Minibinder design against a Methylorubrum extorquens BLUF domain protein

Target, the BLUF domain protein: MIHQLVYYSHNTVPESGRSMISNMREILSASQRNNGRDGITGFLIFDKTYFIQILEGERSRVTDTYNRIARDSRHSTATIINVRDVPARLFPNWTMGGAMRTPEVQEVYLQHGFGGTLQPNRLKSDQVISLALDLQAFEVSRRQEQKLAS

Starting binder, 73 residues: DPISDEVMPDLLSTYHSATMYALKKRNFDYAKEAIGQVKQALKETQEAGDHQADYVKAEVEFLEAELKEAENQ

Predicted structure:
């Protein structure tokens, strides 16, 4: 069984004055550094106000990683949306989505009931997972199209 | 830092693909917004002396050329 933990935290990009790319680089680097050591995979959804992270791996490793994130979040409070055991990883590779809200990405959000700013206190875990799966598929398709056009 | 060095190309690839997709759809406002984010990252990496600044610069130059070409069609 794979332990799956979904949490959100406040995205500090507007307060930092740095570019979105620089702030995402910092968040992703910290996440990948912490997760690569422990065999943790997942998906990161960026939104203007919040980010949502899905962690998958061995139960004690996922729990320890989340506790480190929660303790080290000096500018925001991490909040668990859901925890469950799944028979296999849904996000076997690290990737991200939502960083650039093109009309195509916005359509993916709308299909899952996300029209505007995310309201994390009203998020359902199945809705978040379904969005993340479609964002992952969109990113795979987009990368394949980019490769072929080169 | 090897992990941070790997993350920057992944982020630039995301913005590259979003820009090229927007240009294909002739959505120049979104293409310009995406390029603007890469240009802001270039400025920041140059000011910090980041060893990847030249990599970001090459990406900016490529995307600006693609925008200019698309606008002339």
């Amino acid at each position: 069984m794979i332990h799956q933990l979904v949490y959100y935290s406040h995205n500090t990009v507007p307060e930092s004055g740095r570019s979105m790319i620089s702030n995402m680089r910092e968040i992703l680097s910290a996440s990948q550094r912490n997760n690569g050591r422990d065999g943790i995979t997942g998906f990161l959804i960026f939104d203007k106000t919040y980010f949502i992270q899905i962690l998958e791996g061995e139960r004690s490793r996922v729990t320890d990683t989340y506790n480190r994130i929660a303790r080290d979040s000096r500018h925001s409070t991490a909040t668990i949306i859901n925890v469950r055991d799944v028979p296999a990883r849904l996000f076997p590779n690290w990737t991200m989505g939502g960083a650039m809200r093109t009309p195509e990405v916005q359509e993916v959000y709308l299909q899952h009931g996300f029209g505007g700013t995310l309201q994390p206190n009203r998020l359902k875990s199945d809705q978040v997972i379904s969005l993340a799966l479609d964002l992952q598929a969109f990113e795979v398709s987009r990368r394949q199209e980019q490769k072929l056009a080169s | 830092d090897p992990i941070s060095d790997e993350v920057m190309p992944d982020l630039l690839s995301t913005y590259h693909s979003a820009t090229m997709y927007a240009l294909k759809k002739r959505n120049f406002d979104y293409a310009k917004e995406a390029i603007g984010q890469v240009k802001q990252a270039l400025k920041e990496t140059q000011e910090a002396g980041d060893h990847q600044a030249d990599y970001v610069k090459a990406e900016v130059e490529f995307l600006e050329a693609e925008l200019k070409e698309a606008e002339n069609q």

The site had two sides. On one, a target loop (G17 to S19) led into a helix carrying I21, M24, R25, L28 and R33. On the other lay target M100, the T102 to E104 loop and a helix bearing R142, R143 and Q146. The binder's first helix spanned both, with its second helix alongside. All structures and binding effects here were computed, and none was checked by experiment. Each step mutated the working design, the best binder up to that point, and was compared with it.

Step 1 was A34M, in the binder's second helix, where alanine rested against target M100. Predicted affinity rose, and the mutation was kept. The methionine itself only grazed M100, but binder D10, S13 and S17 gained contacts with target R143, R142 and E104, while some packing on M96 and M24 was lost. Any benefit was probably indirect, through a small resettling of the first helix.

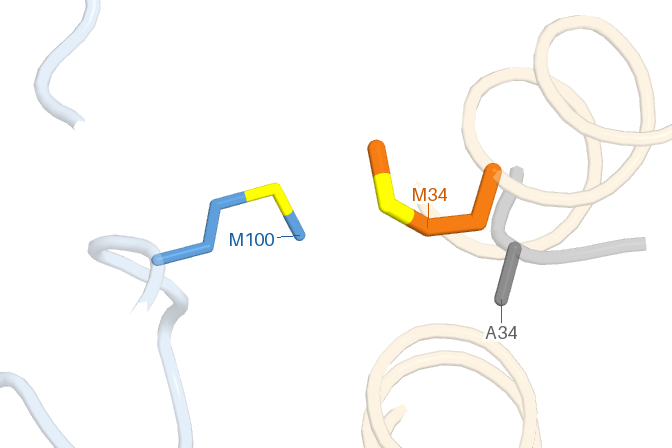
A34M beside target M100, with the old side chain in gray, the new one in orange and target residues in blue. These views use one predicted model apiece and draw its polar contacts as dashes; the text counts only contacts that most of the models share.

Step 2, S13G, replaced a first-helix serine that hydrogen-bonded to target R142 and Q146 through both backbone and side chain. The variant was predicted to bind more tightly and became the working design. Glycine retained the backbone bonds to both residues. The hydroxyl appeared dispensable, and removing it may have let the helix sit closer.

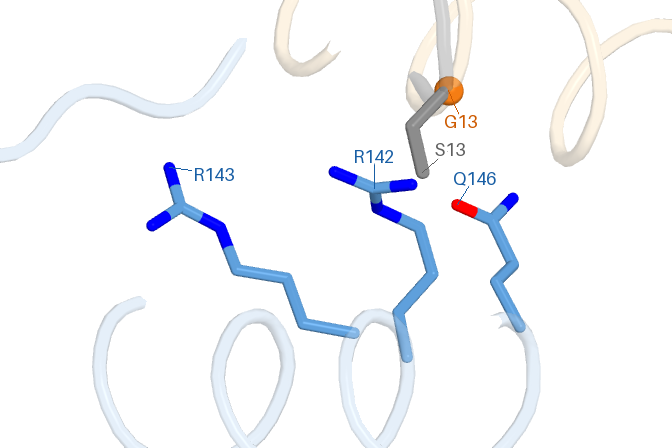
S13G with target R142, R143 and Q146.

Step 3 combined D10E+E44M. Binder D10, in the first helix, formed a salt bridge with target R143 and a backbone hydrogen bond to R142. Binder E44, in the second, lay against target R18 and S19 and hydrogen-bonded to S19 and S22. The pair was predicted to weaken binding sharply. No reliable placement of the binder emerged. Methionine could not have replaced the carboxylate's hydrogen bonds, though the effects of the two mutations could not be separated.

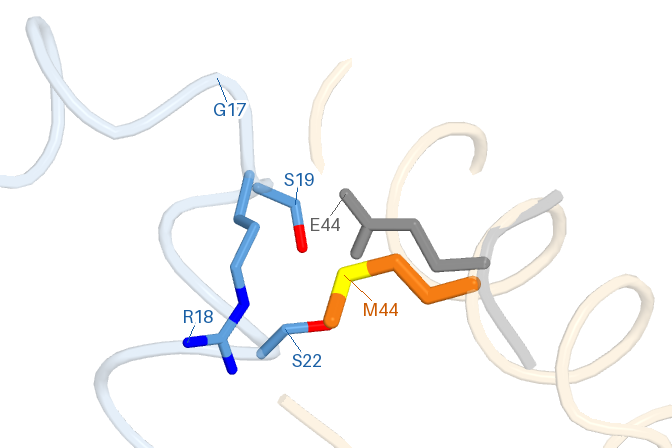
E44M overlaid on the earlier pose, with target R18, S19 and S22.

In step 4, L11E+Y15L changed neighbors on the first helix. The leucine touched target I21, M24, R25 and L28, and the tyrosine touched I21 and M100. Predicted affinity fell steeply, and the modeled binding position became uncertain. A charge in this largely hydrophobic patch was plausibly costly, as was losing the aromatic ring.

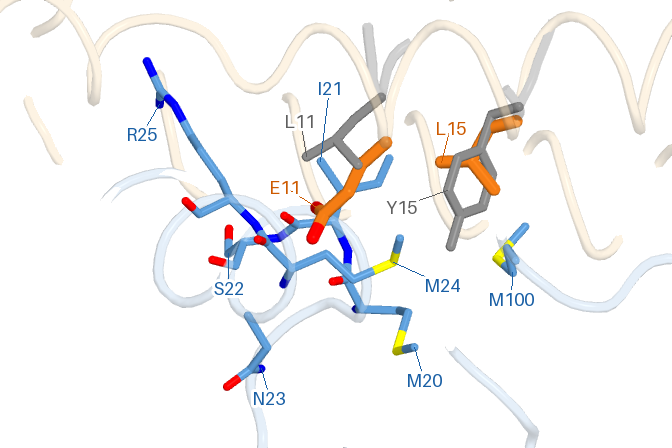
L11E+Y15L overlaid on the earlier pose, with target I21, M24, R25 and M100.

Step 5 tested Q52E in the binder's third helix, where glutamine hydrogen-bonded to target R25. It underperformed in silico. Glutamate did form a salt bridge with R25, but binder I3 lost its packing on target S29 and R33. With binder D50 already close by, another acid may have added more repulsion than attraction.

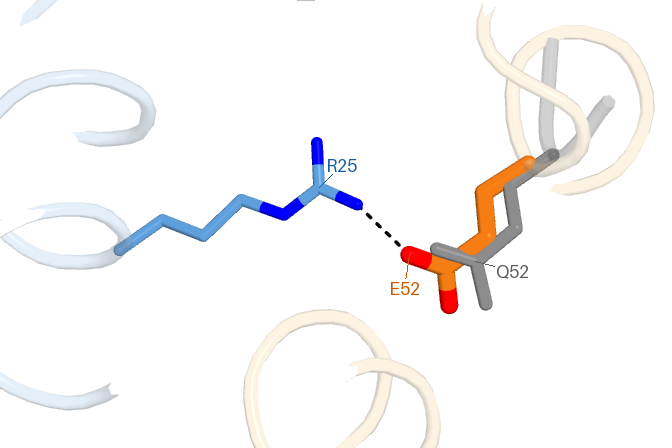
Q52E with target R25.

Step 6 brought H16R+Y21F to the first helix. The histidine only brushed target Q146, while the tyrosine lay against target P103 and E104. This variant was expected to be a stronger binder, and both mutations were carried forward. Arginine likewise only brushed Q146, and phenylalanine kept the same packing. The contacts did not explain the gain or show which mutation produced it.

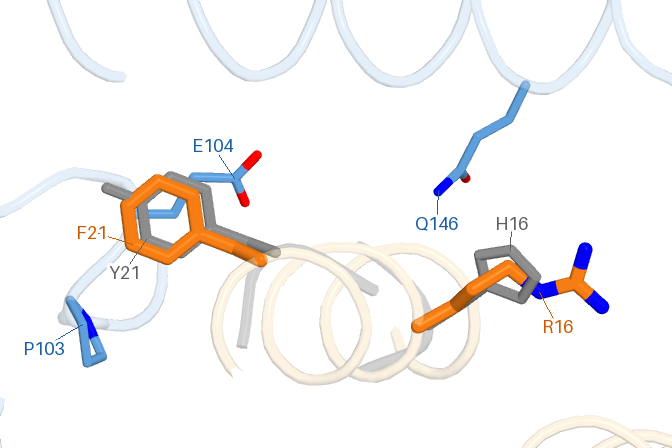
H16R+Y21F with target P103, E104 and Q146.

Step 7 was L11F, at the leucine that now sat against target I21, M24 and R25. The variant was predicted to bind much more weakly. The ring reached target L28 and F46 but gave up I21. Despite its hydrophobicity, phenylalanine was probably the wrong size or shape for this spot.

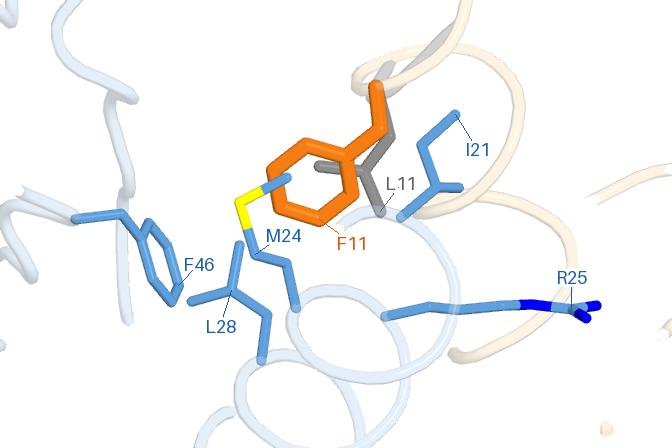
L11F with target I21, M24, R25, L28 and F46.

Step 8, D10Y, replaced the aspartate paired with target R143. Predicted affinity fell. Tyrosine packed on target L28 and R143 and hydrogen-bonded to the G98 backbone, but the salt bridge and the bond to R142 disappeared. Binder S4 and D5 also lost bonds to target R25, suggesting that the bulky ring nudged the helix.

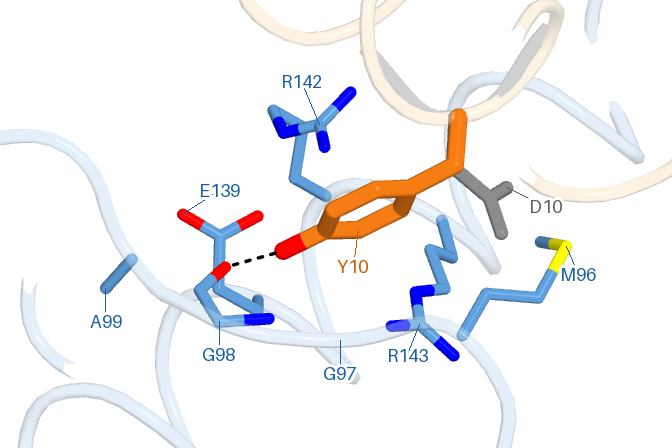
D10Y with target G98, R142 and R143.

Step 9 put D10Q at the same position facing target R142 and R143. Predicted affinity was essentially unchanged, and the aspartate stayed. Glutamine kept the backbone bond to R142 and exchanged the R143 salt bridge for a hydrogen bond. A modestly sized polar partner seemed sufficient, even without a charge.

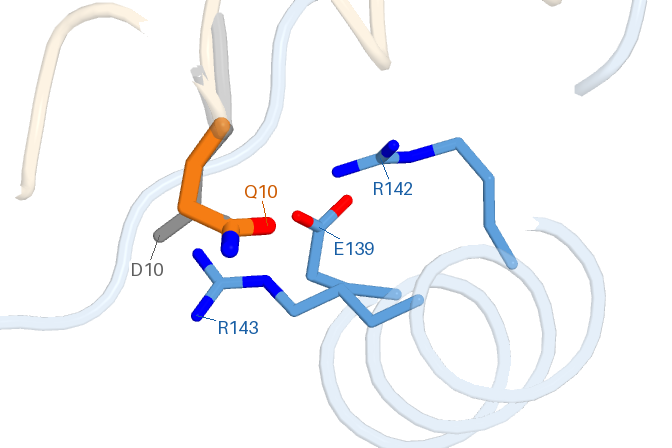
D10Q with target E139, R142 and R143.

Step 10 joined M8D+Q52E. The first-helix methionine covered target I21 and R25, and the glutamine hydrogen-bonded to R25. The variant underperformed badly in silico, with no dependable binding geometry. Because Q52E alone had done less harm, M8D likely added to the loss by placing a charge against hydrophobic I21.

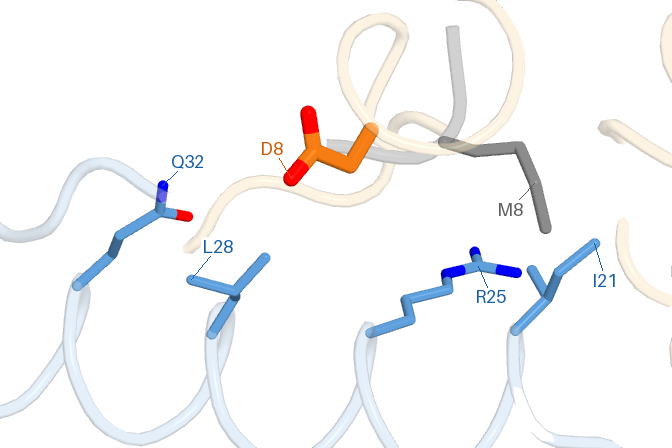
M8D with target I21, R25 and L28.

Step 11 was A18E, at a first-helix alanine touching target T102. It was predicted to weaken binding. Glutamate bridged to target R142 and hydrogen-bonded to T102 and the E104 backbone, but it also came close to the negative charge of E104. That repulsion, along with contacts lost by binder D1, I3 and S4, may have outweighed the new bonds.

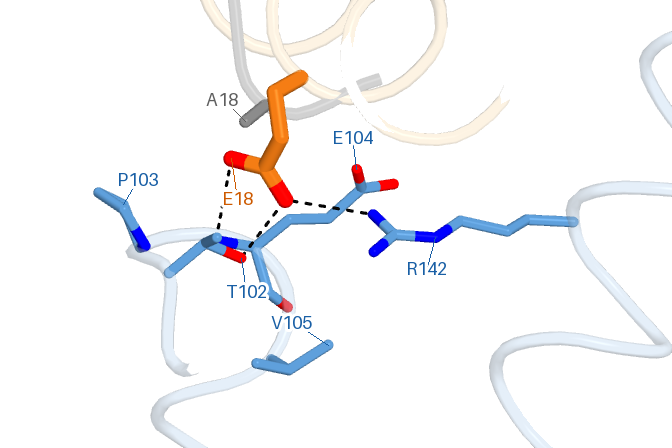
A18E with target T102, E104 and R142.

Step 12 paired D5N+E44W. Binder D5, early in the first helix, formed a salt bridge with target R25, and binder E44 bonded to target S19 and S22. The result was expected to be a far weaker binder, and it could not be placed with confidence. Tryptophan probably suited the polar loop poorly, although the removed charge at position 5 may also have mattered.

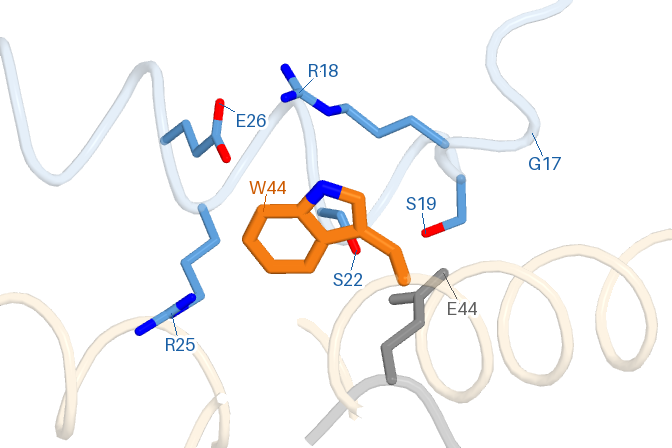
E44W with target R18, S19, S22 and R25.

Step 13, F21N, replaced the binder ring lying on target P103 and E104. Predicted affinity dropped. Asparagine touched E104 but not P103, and the salt bridge from binder D5 to target R25 was lost. Both tyrosine and phenylalanine had reached the proline, so an aromatic face likely suited it better.

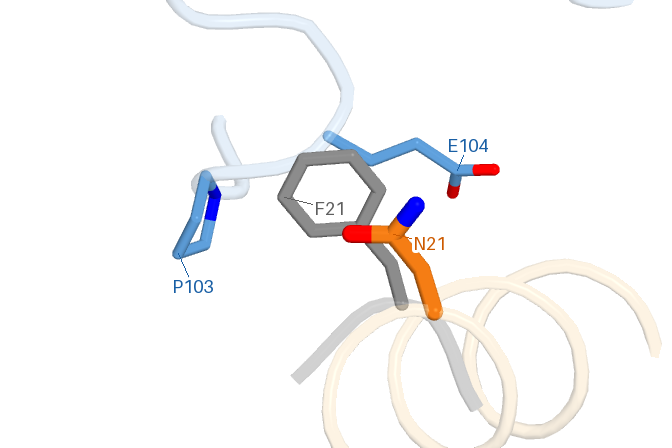
F21N with target P103 and E104.

Step 14 combined V7F+M34E. The first-helix valine touched target R25 and L28, and the methionine grazed target M100. The variant was predicted to bind far more weakly. The binder shifted, with its new phenylalanine on target L28, S29, Q32 and W94 and its new glutamate on target K48. Its N-terminus lost contact with target R33. Either the added bulk or the added charge could have displaced it.

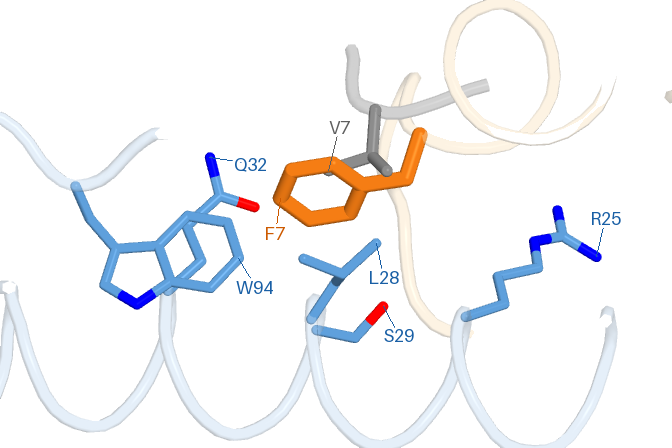
V7F with target R25, L28, S29, Q32 and W94.

Step 15 tested E44L, at the glutamate bonded to target S19 and S22. Predicted affinity fell sharply, and no trustworthy pose was found. This single mutation pointed to position 44 as an anchor, presumably because leucine could not accept hydrogen bonds from the serines. It also offered a sufficient explanation for the results with E44M and E44W.

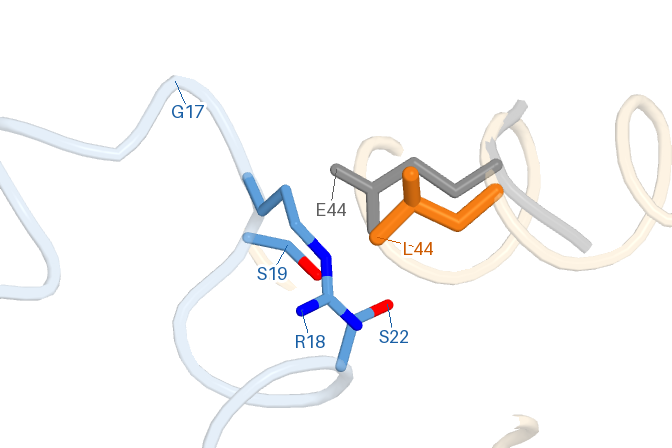
E44L overlaid on the earlier pose, with target R18, S19 and S22.

Step 16 was D1T+Y30T. The binder's N-terminal aspartate formed a salt bridge with target R33, and the second-helix tyrosine rested on target P103. The variant underperformed in silico. The threonine at position 1 made no lasting contact, the one at 30 scarcely reached P103, and binder I3 came away from the target. Both edges of the interface seemed to loosen.

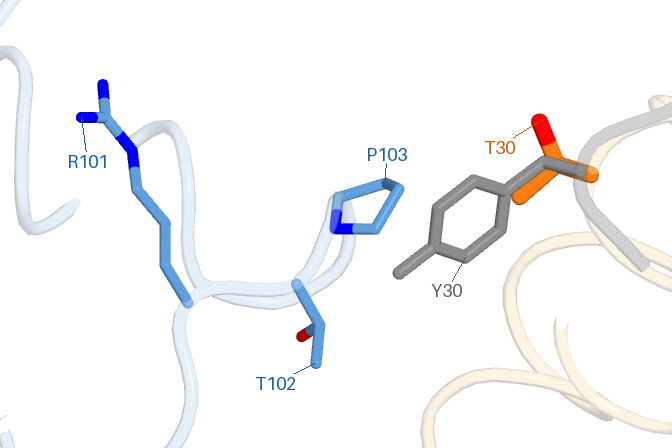
Y30T with target R101, T102 and P103.

Step 17, L11I, returned to the leucine facing target I21, M24 and R25. Binding was predicted to stay about the same, and leucine was retained. Isoleucine kept those contacts and added L28, while binder D1 and I3 lost some of theirs. An aliphatic residue of the same size apparently fitted where phenylalanine had not.

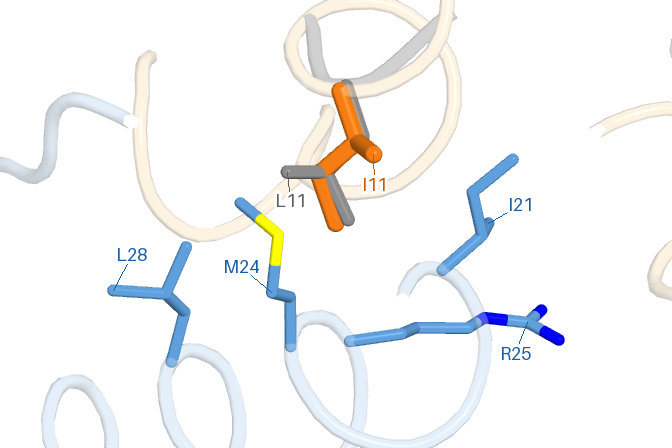
L11I with target I21, M24, R25 and L28.

Step 18 introduced A41R at a second-helix alanine touching target I21. It was predicted to weaken binding severely, and the binder's placement became unreliable. There was probably too little room against I21 for a long, charged side chain.

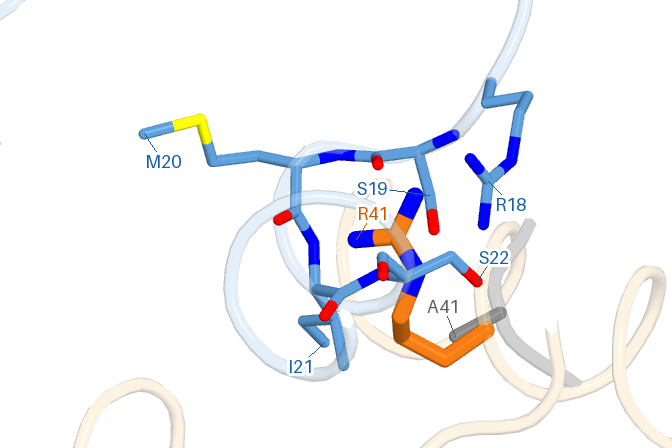
A41R overlaid on the earlier pose, with target S19, M20, I21 and S22.

Step 19 made D1N+E44D, changing the binder's partner for target R33 and its partner for S19 and S22. The variant was expected to be a weaker binder. Aspartate preserved the serine hydrogen bonds, but asparagine did not hold R33, and binder S4 and D5 lost their bonds to target R25. The retained carboxylate may explain why the loss was milder than with E44L. Either mutation could have caused it.

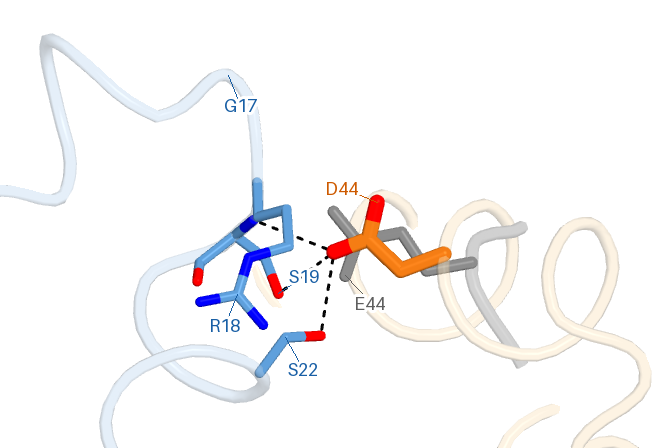
E44D with target R18, S19 and S22.

The best design overall was the working design from step 6, carrying S13G+H16R+Y21F+A34M. It had a confidently modeled interface and was predicted to bind far more tightly than the starting binder.

Final binder: DPISDEVMPDLLGTYRSATMFALKKRNFDYAKEMIGQVKQALKETQEAGDHQADYVKAEVEFLEAELKEAENQ

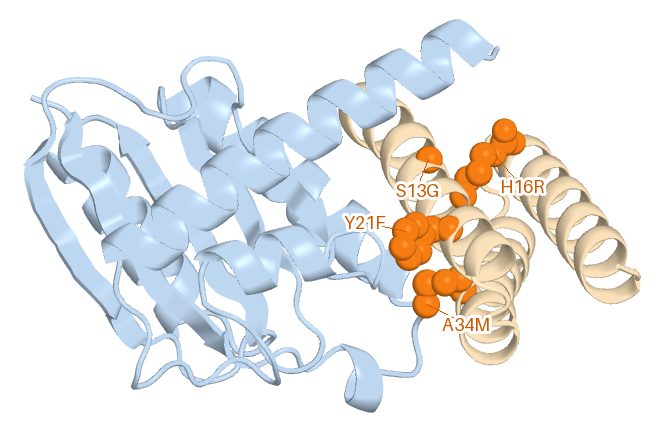
The final complex, with the target in pale blue, the binder in pale orange and side chains that differ from the start as orange spheres.

The predictions favored a closely fitted hydrophobic center around target I21, M24 and L28, bordered by polar contacts. That meant leucine or isoleucine at binder position 11 and a small residue at 41. Binder V7, M8 and Y15 also looked worth keeping, though they were only changed in pairs. At the border, the models favored a carboxylate at 44 for target S19 and S22, aspartate or glutamine at 10 for R143, and glycine at 13, whose backbone bonded to R142 and Q146. An aromatic ring at 21 suited target P103, and methionine outperformed alanine at 34. Binder D1 and Y30 may have helped hold the edges.

The predictions disfavored hydrophobic residues at 44, aromatic rings at 10 or 11, arginine at 41, and extra acids at 18 or 52. Several variants gained a salt bridge or new packing and still underperformed in silico, so a new contact was best judged alongside what the rest of the interface lost.